# Side-chain swaps in a nanobody against the AHL18 PPC domain

The target is the PPC domain of AT-hook motif nuclear-localized protein 18 (AHL18) from Arabidopsis thaliana.

Target sequence: ANAFRCHVMEITNACDVMESLAVFARRRQRGVCVLTGNGAVTNVTVRQPGGGVVSLHGRFEILSLSGSFLPPPAPPAASGLKVYLAGGQGQVIGGSVVGPLTASSPVVVMAASFGNASYERLPLEEEEETEREID

Starting nanobody, numbered sequentially rather than by an antibody scheme: ELQLVESGGGLVQAGGSLTVSCAASGRTFGIRIMGWSRQAPGKERELVAGILNGGILFYADTVKGRFTISRDNAKNTLYLQMNSLKPEDTAMYYCAAVRVDSRGNVHQYWGQGTQVTVSG

In silico complex, binder last:
Amino acid sequence: ANAFRCHVMEITNACDVMESLAVFARRRQRGVCVLTGNGAVTNVTVRQPGGGVVSLHGRFEILSLSGSFLPPPAPPAASGLKVYLAGGQGQVIGGSVVGPLTASSPVVVMAASFGNASYERLPLEEEEETEREID
Amino acid sequence: ELQLVESGGGLVQAGGSLTVSCAASGRTFGIRIMGWSRQAPGKERELVAGILNGGILFYADTVKGRFTISRDNAKNTLYLQMNSLKPEDTAMYYCAAVRVDSRGNVHQYWGQGTQVTVSG
Repeated sequence: ANAFRCHVMEITNACDVMESLAVFARRRQRGVCVLTGNGAVTNVTVRQPGGGVVSLHGRFEILSLSGSFLPPPAPPAASGLKVYLAGGQGQVIGGSVVGPLTASSPVVVMAASFGNASYERLPLEEEEETEREID
Repeated sequence: ELQLVESGGGLVQAGGSLTVSCAASGRTFGIRIMGWSRQAPGKERELVAGILNGGILFYADTVKGRFTISRDNAKNTLYLQMNSLKPEDTAMYYCAAVRVDSRGNVHQYWGQGTQVTVSG
């Protein structure tokens, strides 16, 4: 069928969550929208909403995981993940993942996939950011 | 709960244009996907177009180049501009959304649909 399909996937300890999801999308020739993720990751580098890049050393539990992956011919930059992690004492840290996202426990991802469609990338996200900056 | 209400359907001649809208109201936080599907009499519901967070769009091959999906995030409204309409485009058009709640549960929602009829 050409409707959305839901998937529950387990990414094995020590594997790169980013690469695993990219491979999944590529092999199935389907776009993938990451809905949830649970587990732990290690040595994460993120770009925070304010623009700074932060390297987080050690093991962190995932509080939320979201993003999308598009198979070729979409450019690699159209794919990516945003992660927020438990930082201790109730703090939340994270942002857009830069580089690998290495599992330090099994990571369980729920995602929707879609196919039977041509993929397009438009600069809606850039226009949205520009509109907020102008305001 | 999240409610989806379609509008803008009607009768149009082949070659004509029409825009349908889908207003999202209620629990709108956590919407990750919005899109349009259609169902012609006696046929299965088929995906027409969708939009993901991050501005990624997808279209069924049968409508690419003729239909344009867009979203007004401020109004939580999804649009489908349909150009160069053909009798084969006649169907009930449904808005759909996928939302993730604060507990991580995934929910799918459908509107009641808006009829598009293309004559000639």

All structures and binding changes here are computed by a model, and none is measured.

Trial 1. Q: The starting design is our first reference, and the model cannot place it reliably on the target, so its contacts are unknown. How would you describe the impact on binding of three binder swaps together: I33Y in CDR1, F58W in CDR2 and G104Y in CDR3? A: Negative, the model predicts, so the reference stays. The variant has no reliable pose either. Each swap adds aromatic bulk, but none can be blamed individually.

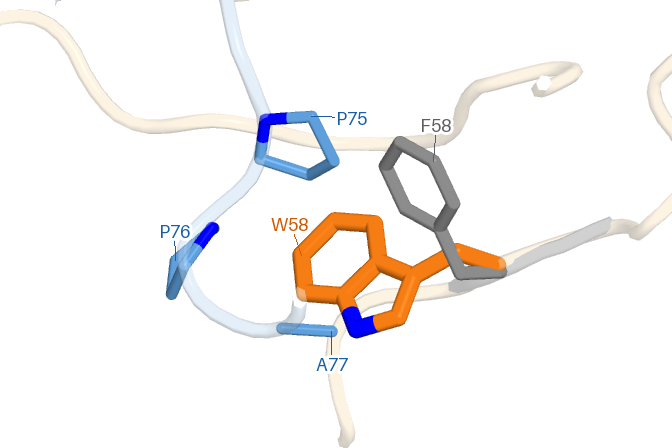
F58W near target P75, P76 and A77, with the old binder laid onto the new pose and, as in every close-up, the old side chain gray, the new one orange and target residues blue. These views use one predicted model apiece and draw its polar contacts as dashes; the discussion ignores those that don't recur across predictions.

Trial 2. Q: F58Y adds a hydroxyl to a ring in the binder's CDR2. Should it be considered a gain-of-binding variant? A: No, it probably loses predicted binding, and it is not kept. Tyrosine preserves the ring while making its tip polar, and the placement on the target remains uncertain.

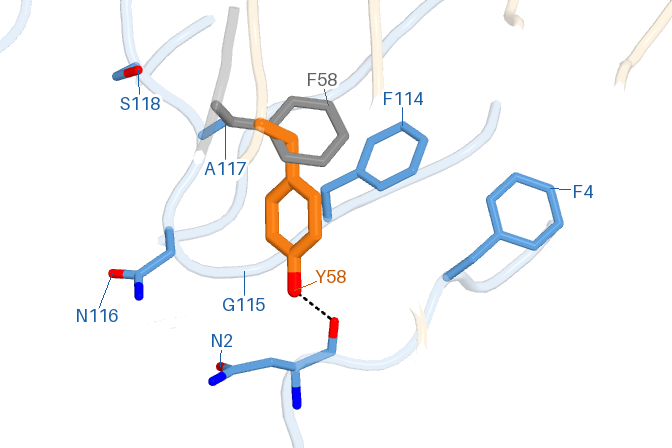
The binder's F58Y swap, with target residues including F4, F114 and S118.

Trial 3. Q: Would R32H, in CDR1, hurt the binder's grip on the target? A: Yes, it is expected to weaken binding, so R32 stays. Histidine is shorter than arginine and mostly uncharged, but without a dependable pose the loss cannot be tied to a contact.

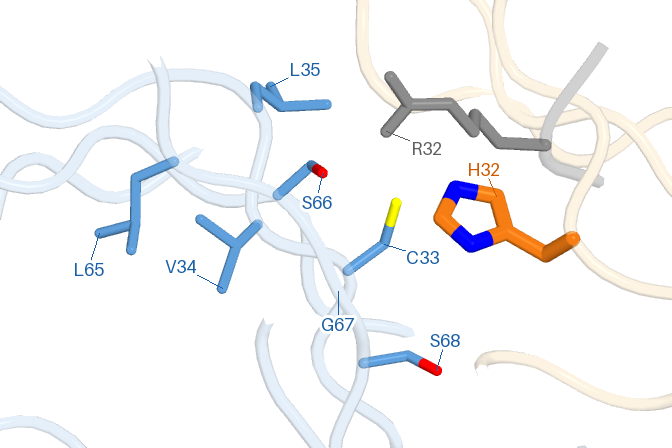
R32H beside target C33 to L35 and L65 to S68.

Trial 4. Q: Does V98A, in CDR3, leave the nanobody binding better or worse than the reference? A: Worse, by prediction, and the swap is dropped. Alanine removes two methyl groups, so lost nonpolar surface may matter, though there is no trustworthy pose to check this against.

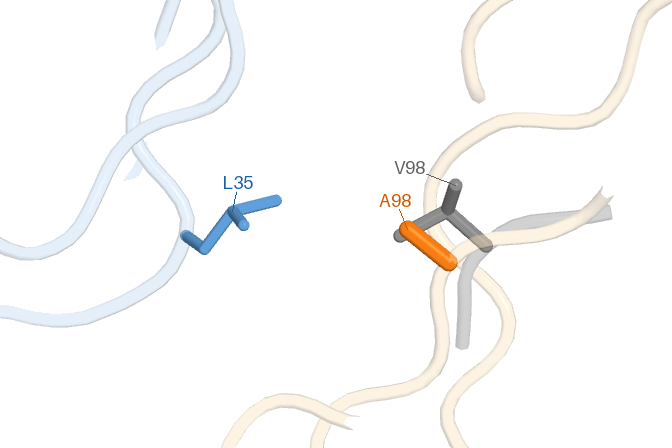
V98A shown with target L35.

Trial 5. Q: V100F puts a large ring in the binder's CDR3. Is it an improvement or a regression over the reference? A: A predicted regression, so V100 remains. The pose is still unresolved and offers no explanation, but extra hydrophobic bulk is evidently no guarantee of a gain.

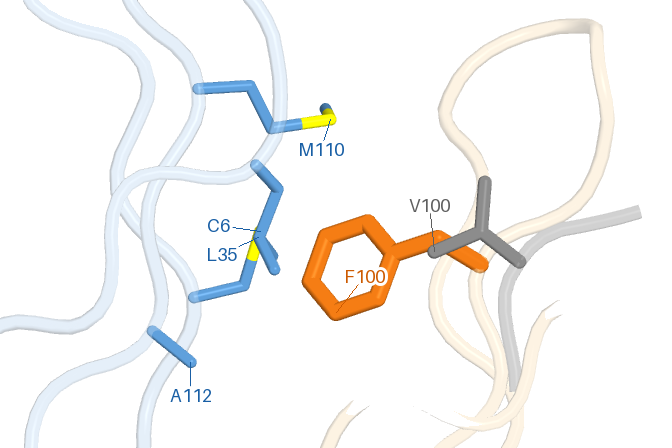
V100F near target L35, M110 and A112, with the old binder laid onto the new pose.

Trial 6. Q: L52Y trades a branched side chain in the binder's CDR2 for an aromatic one. What do you predict for target engagement? A: Probably no change, according to the model, and the reference stands. Neither version docks convincingly, so the tie says little about what this position prefers.

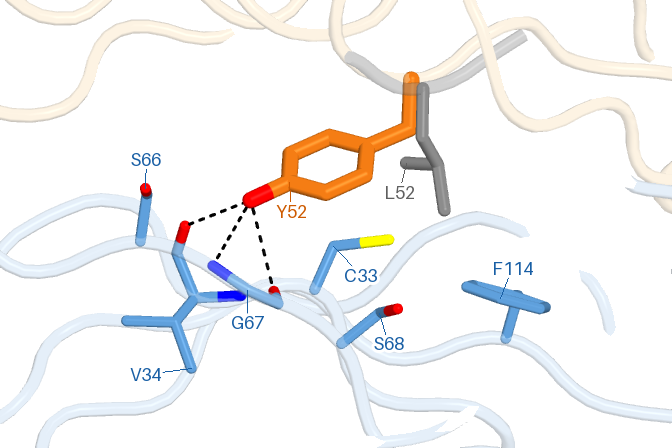
L52Y with target residues including C33, S66, S68 and F114.

Trial 7. Q: I33K replaces a nonpolar residue in the binder's CDR1 with a positively charged one. How would you describe its impact on binding? A: Negative, in the computed ranking, so I33 stays. Lysine is costly to bury without a partner, but the placement is too uncertain to show whether that applies here.

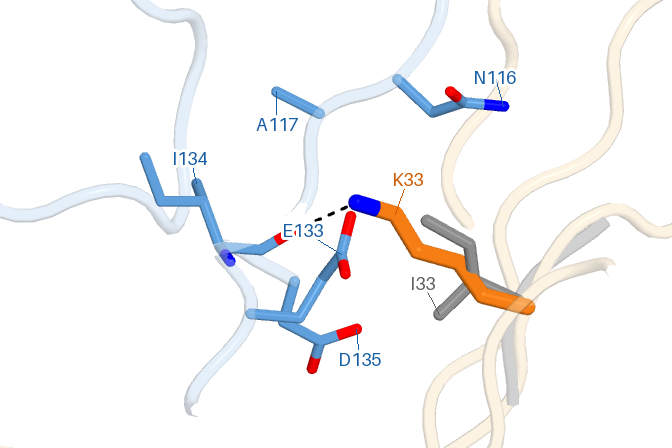
I33K near target N116, A117 and E133 to D135, with the old binder laid onto the new pose.

Trial 8. Q: Should Y59V, in the binder's CDR2, be considered a gain-of-binding variant? A: No, it is predicted to lose binding and is set aside. Valine gives up both a broad ring and a hydroxyl. With no settled pose, we cannot tell whether either is missed at the interface.

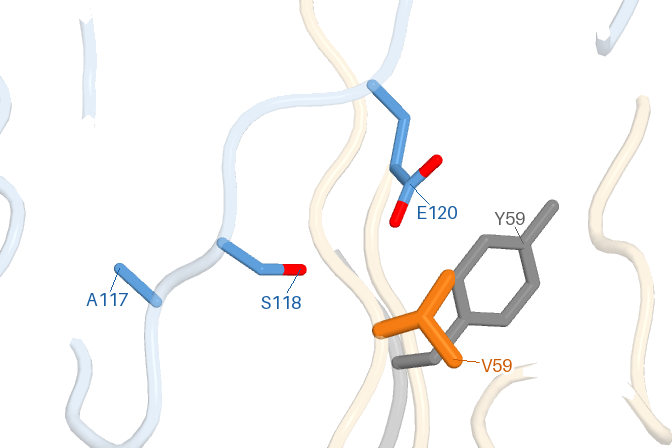
Y59V beside target A117, S118 and E120.

Trial 9. Q: Would L52V and L57K in CDR2, together with G104Y in CDR3, hurt the binder's grip? A: Yes, modelled binding weakens, and none is kept. The trio changes size, charge and backbone flexibility at once, and it yields no firm pose that might separate those effects.

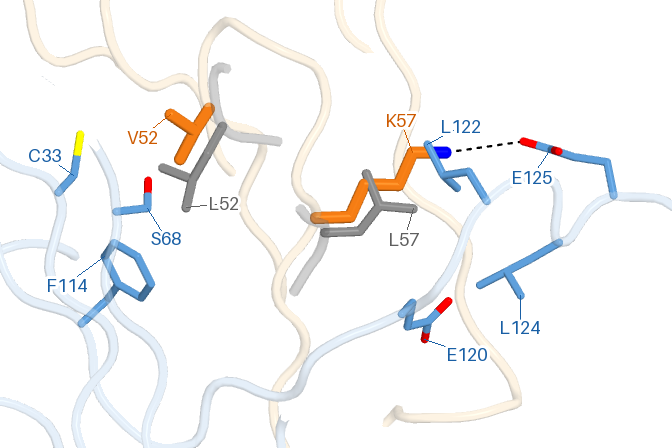
L57K and L52V, with target residues including C33, F114, E120 and L122.

Trial 10. Q: Does G55R, in CDR2, leave the nanobody binding better or worse than the reference? A: Worse, the model says, so G55 stays. Glycine allows backbone turns that other residues make with difficulty, and arginine may strain the loop. That is only a guess, as the contacts remain unknown.

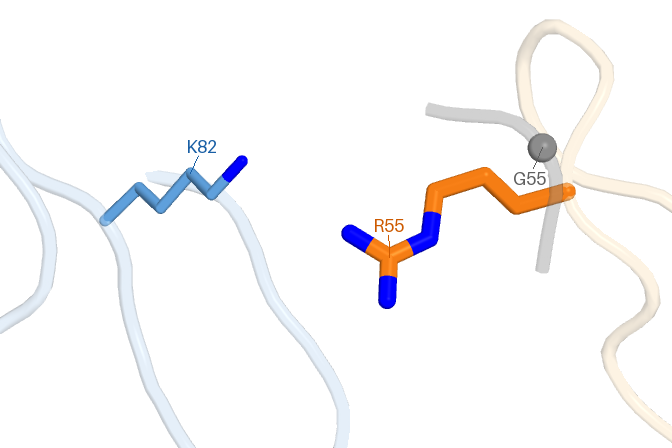
G55R near target K82, with the old binder laid onto the new pose.

Trial 11. Q: R32M keeps a long side chain in the binder's CDR1 but removes its charge. Is it an improvement or a regression? A: A regression in predicted binding, and it is discarded. Since histidine also loses here, arginine's charge or hydrogen bonding may be useful, although no reliable pose confirms it.

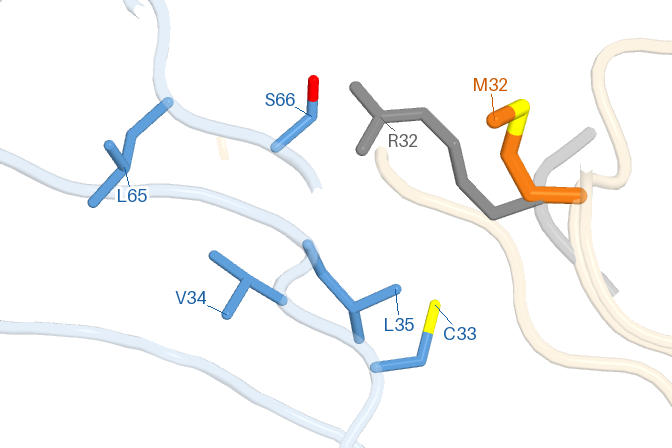
R32M beside target C33 to L35, L65 and S66.

Trial 12. Q: What consequence do you predict for target engagement from F58P, in the binder's CDR2? A: Weaker engagement is expected, so the reference is unchanged. Proline restricts the backbone and lacks an amide hydrogen, which could disturb the local structure. The complex is again too uncertain to interpret.

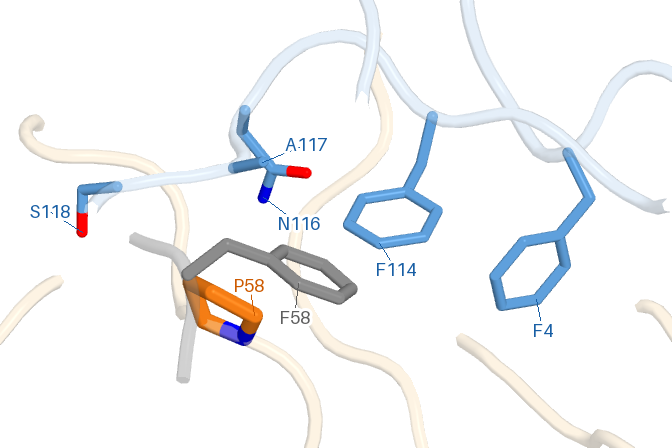
F58P with target F4, F114 and N116 to S118.

Trial 13. Q: F58I replaces the same binder ring, which has no assignable contacts, with a branched aliphatic side chain. How would you describe its impact on binding? A: Positive, the model predicts, and this becomes the reference. The nanobody now takes a well-defined pose, with I58 nestled against target F4, F114 and Y119. A compact nonpolar side chain may fit among these rings better than phenylalanine or tyrosine does. Isoleucine also suits an extended strand, which proline tends to disrupt.

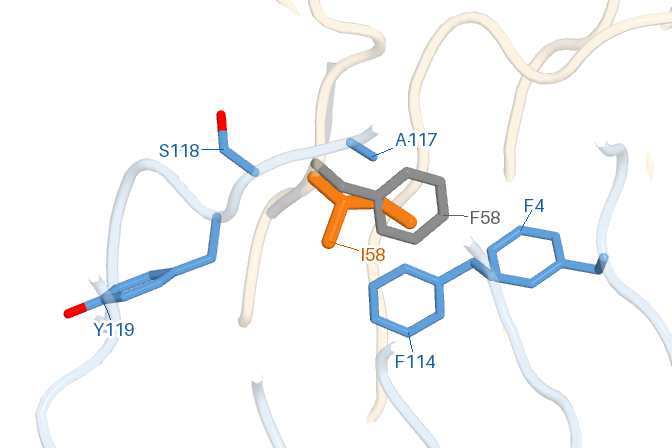
F58I among target F4, F114 and A117 to Y119.

Trial 14. Q: In the binder's CDR2, L57 forms a backbone-to-backbone hydrogen bond with target E120, and I58 rests against target F4, F114 and Y119. S102 in CDR3 has no lasting contact. Should L57M, I58H and S102K together be considered a gain-of-binding variant? A: No, predicted binding falls sharply, and all three are rejected. The defined pose disappears. Putting a polar histidine ring into the aromatic patch is a plausible cause, but the other two swaps could share the blame.

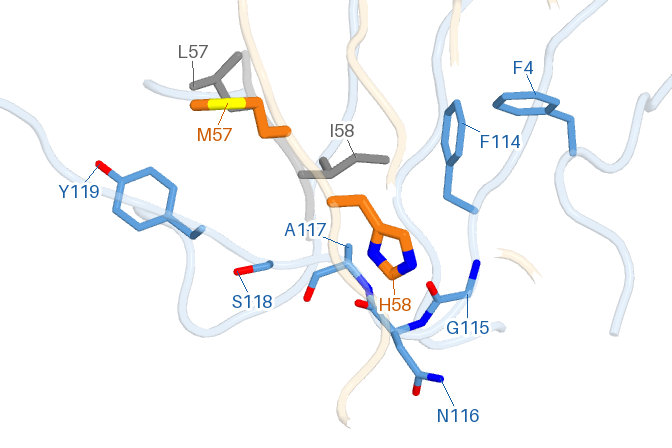
I58H and L57M, with target F4 and F114 to Y119.

Trial 15. Q: In the binder's CDR2, N53 makes no consistent contact and G54 only grazes target L122, while V98 in CDR3 leans on target L35. Would N53F, G54N and V98I together hurt the binder's grip? A: No, they improve the predicted grip greatly, and all three join the reference. F53 lies against target C33, S66 and G67, N54 hydrogen-bonds to target S68, and I98 reaches target F4 as well as L35. Elsewhere, binder D61 gains contact with target A117, and binder R32 loses a hydrogen bond to the backbone of target L35. The small target residues probably leave room for a ring, and isoleucine's extra carbon may extend the nonpolar packing. The credit belongs to the set, since no swap is tested alone.

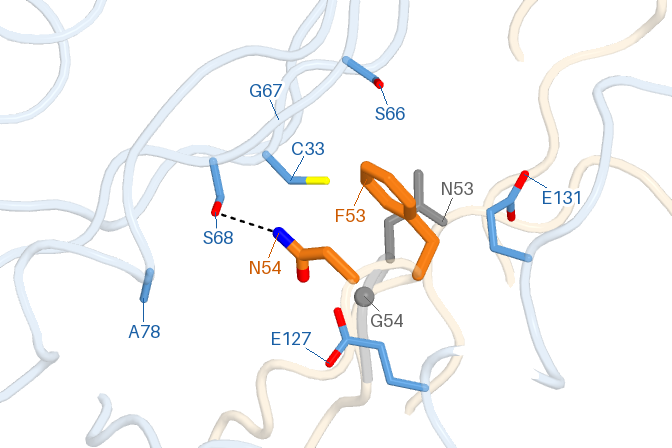
N53F and G54N, with target residues including C33, S66, G67 and S68.

Trial 16. Q: G104, in the binder's CDR3, just brushes target T36. Does G104N leave binding better or worse than the reference? A: Better, by prediction, making this the new reference. N104 sits against target T36 and hydrogen-bonds to the backbone of target L63, while binder F29 picks up contact with target R132. A short amide seems well suited to reaching an available backbone group, which may steady the loop.

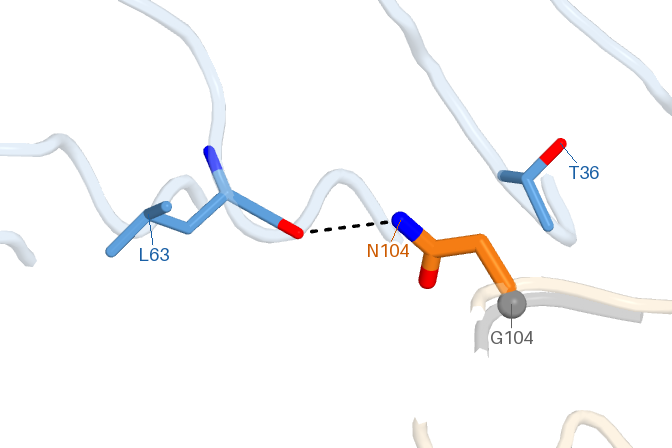
G104N with target T36 and L63.

Trial 17. Q: F29, in the binder's CDR1, lies along target loop residues E131, R132 and E133. Is F29N an improvement or a regression? A: A predicted regression, so F29 stays. Of those partners, N29 keeps only E131. Binder D101 and S102 gain backbone hydrogen bonds to target E131, and binder Q108 meets target F4. However, binder L47 and Y59 lose their packing against target A3 and E120 respectively, and binder D61 loses its backbone bond with target N116. Charged side chains have nonpolar stems, and a broad ring probably covers them better than a small amide can.

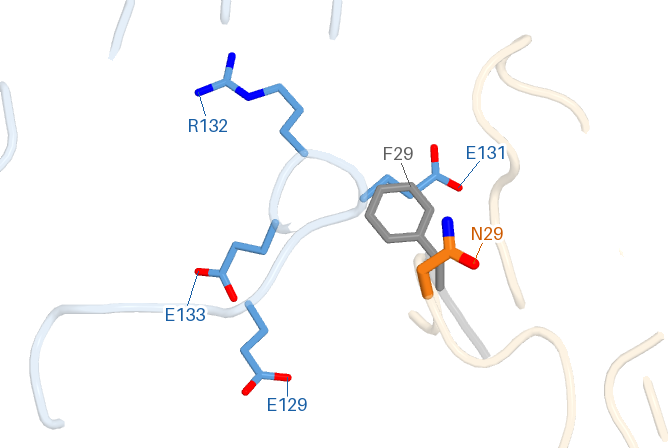
F29N beside target E129 and E131 to E133.

Trial 18. Q: G30, in the binder's CDR1, has no persistent contact with the target. What do you predict G30K does to engagement? A: Weaker engagement is expected, and the reference holds. K30 only skims target S64. Binder E46 and N104 gain hydrogen bonds to the target's A1 backbone and N38 respectively, but binder F29 comes away from target E131 and R132, and binder I33 from target F114. Glycine may permit a loop shape that holds those neighbours in place.

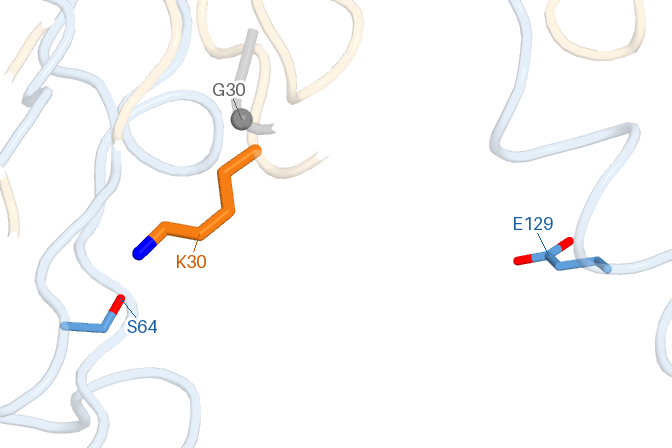
G30K with target S64 and E129.

The best design overall comes from trial 16 and carries N53F, G54N, F58I, V98I and G104N. It is predicted to bind far better than the start, with a confidently modelled interface.

Final sequence: ELQLVESGGGLVQAGGSLTVSCAASGRTFGIRIMGWSRQAPGKERELVAGILFNGILIYADTVKGRFTISRDNAKNTLYLQMNSLKPEDTAMYYCAAIRVDSRNNVHQYWGQGTQVTVSG

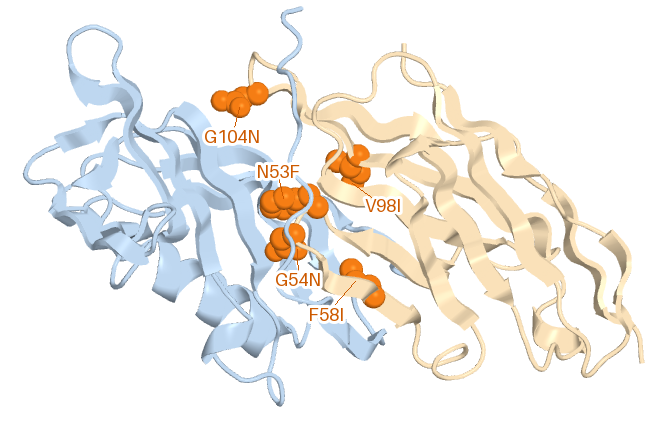
The whole final complex, with the target pale blue, the binder pale orange and the side chains that differ from the start as orange spheres.

Against this target, the predictions favor branched nonpolar side chains over the surface formed by target F4, C33, L35, F114 and Y119. Isoleucine at binder position 58 has the clearest support, since that swap alone brings a defined pose. Binder I33, L47, L52, I98, V100 and V106 cover more of the same surface. Alongside it, binder G55, L57, Y59 and D61 pair backbone to backbone with target L122, E120, S118 and N116 respectively, so this stretch probably needs residues that preserve its shape.

Around that core, the predictions favor a ring at binder position 29 against the target's E131 to E133 loop, and a short amide at binder position 104 to reach the backbone of target L63. A ring at binder 53 and an amide at 54 are supported as a group with I98. Binder R27 forms modelled salt bridges with target E133 and D135, though no trial tests it.

The predictions argue against proline or an aromatic ring at binder position 58, a small polar residue at 29, and long positive side chains in place of G30 or G55. They also disfavor the binder swaps R32H, R32M, I33K, Y59V, V98A and V100F, although those results come from designs without a reliable pose and their structural causes remain unknown.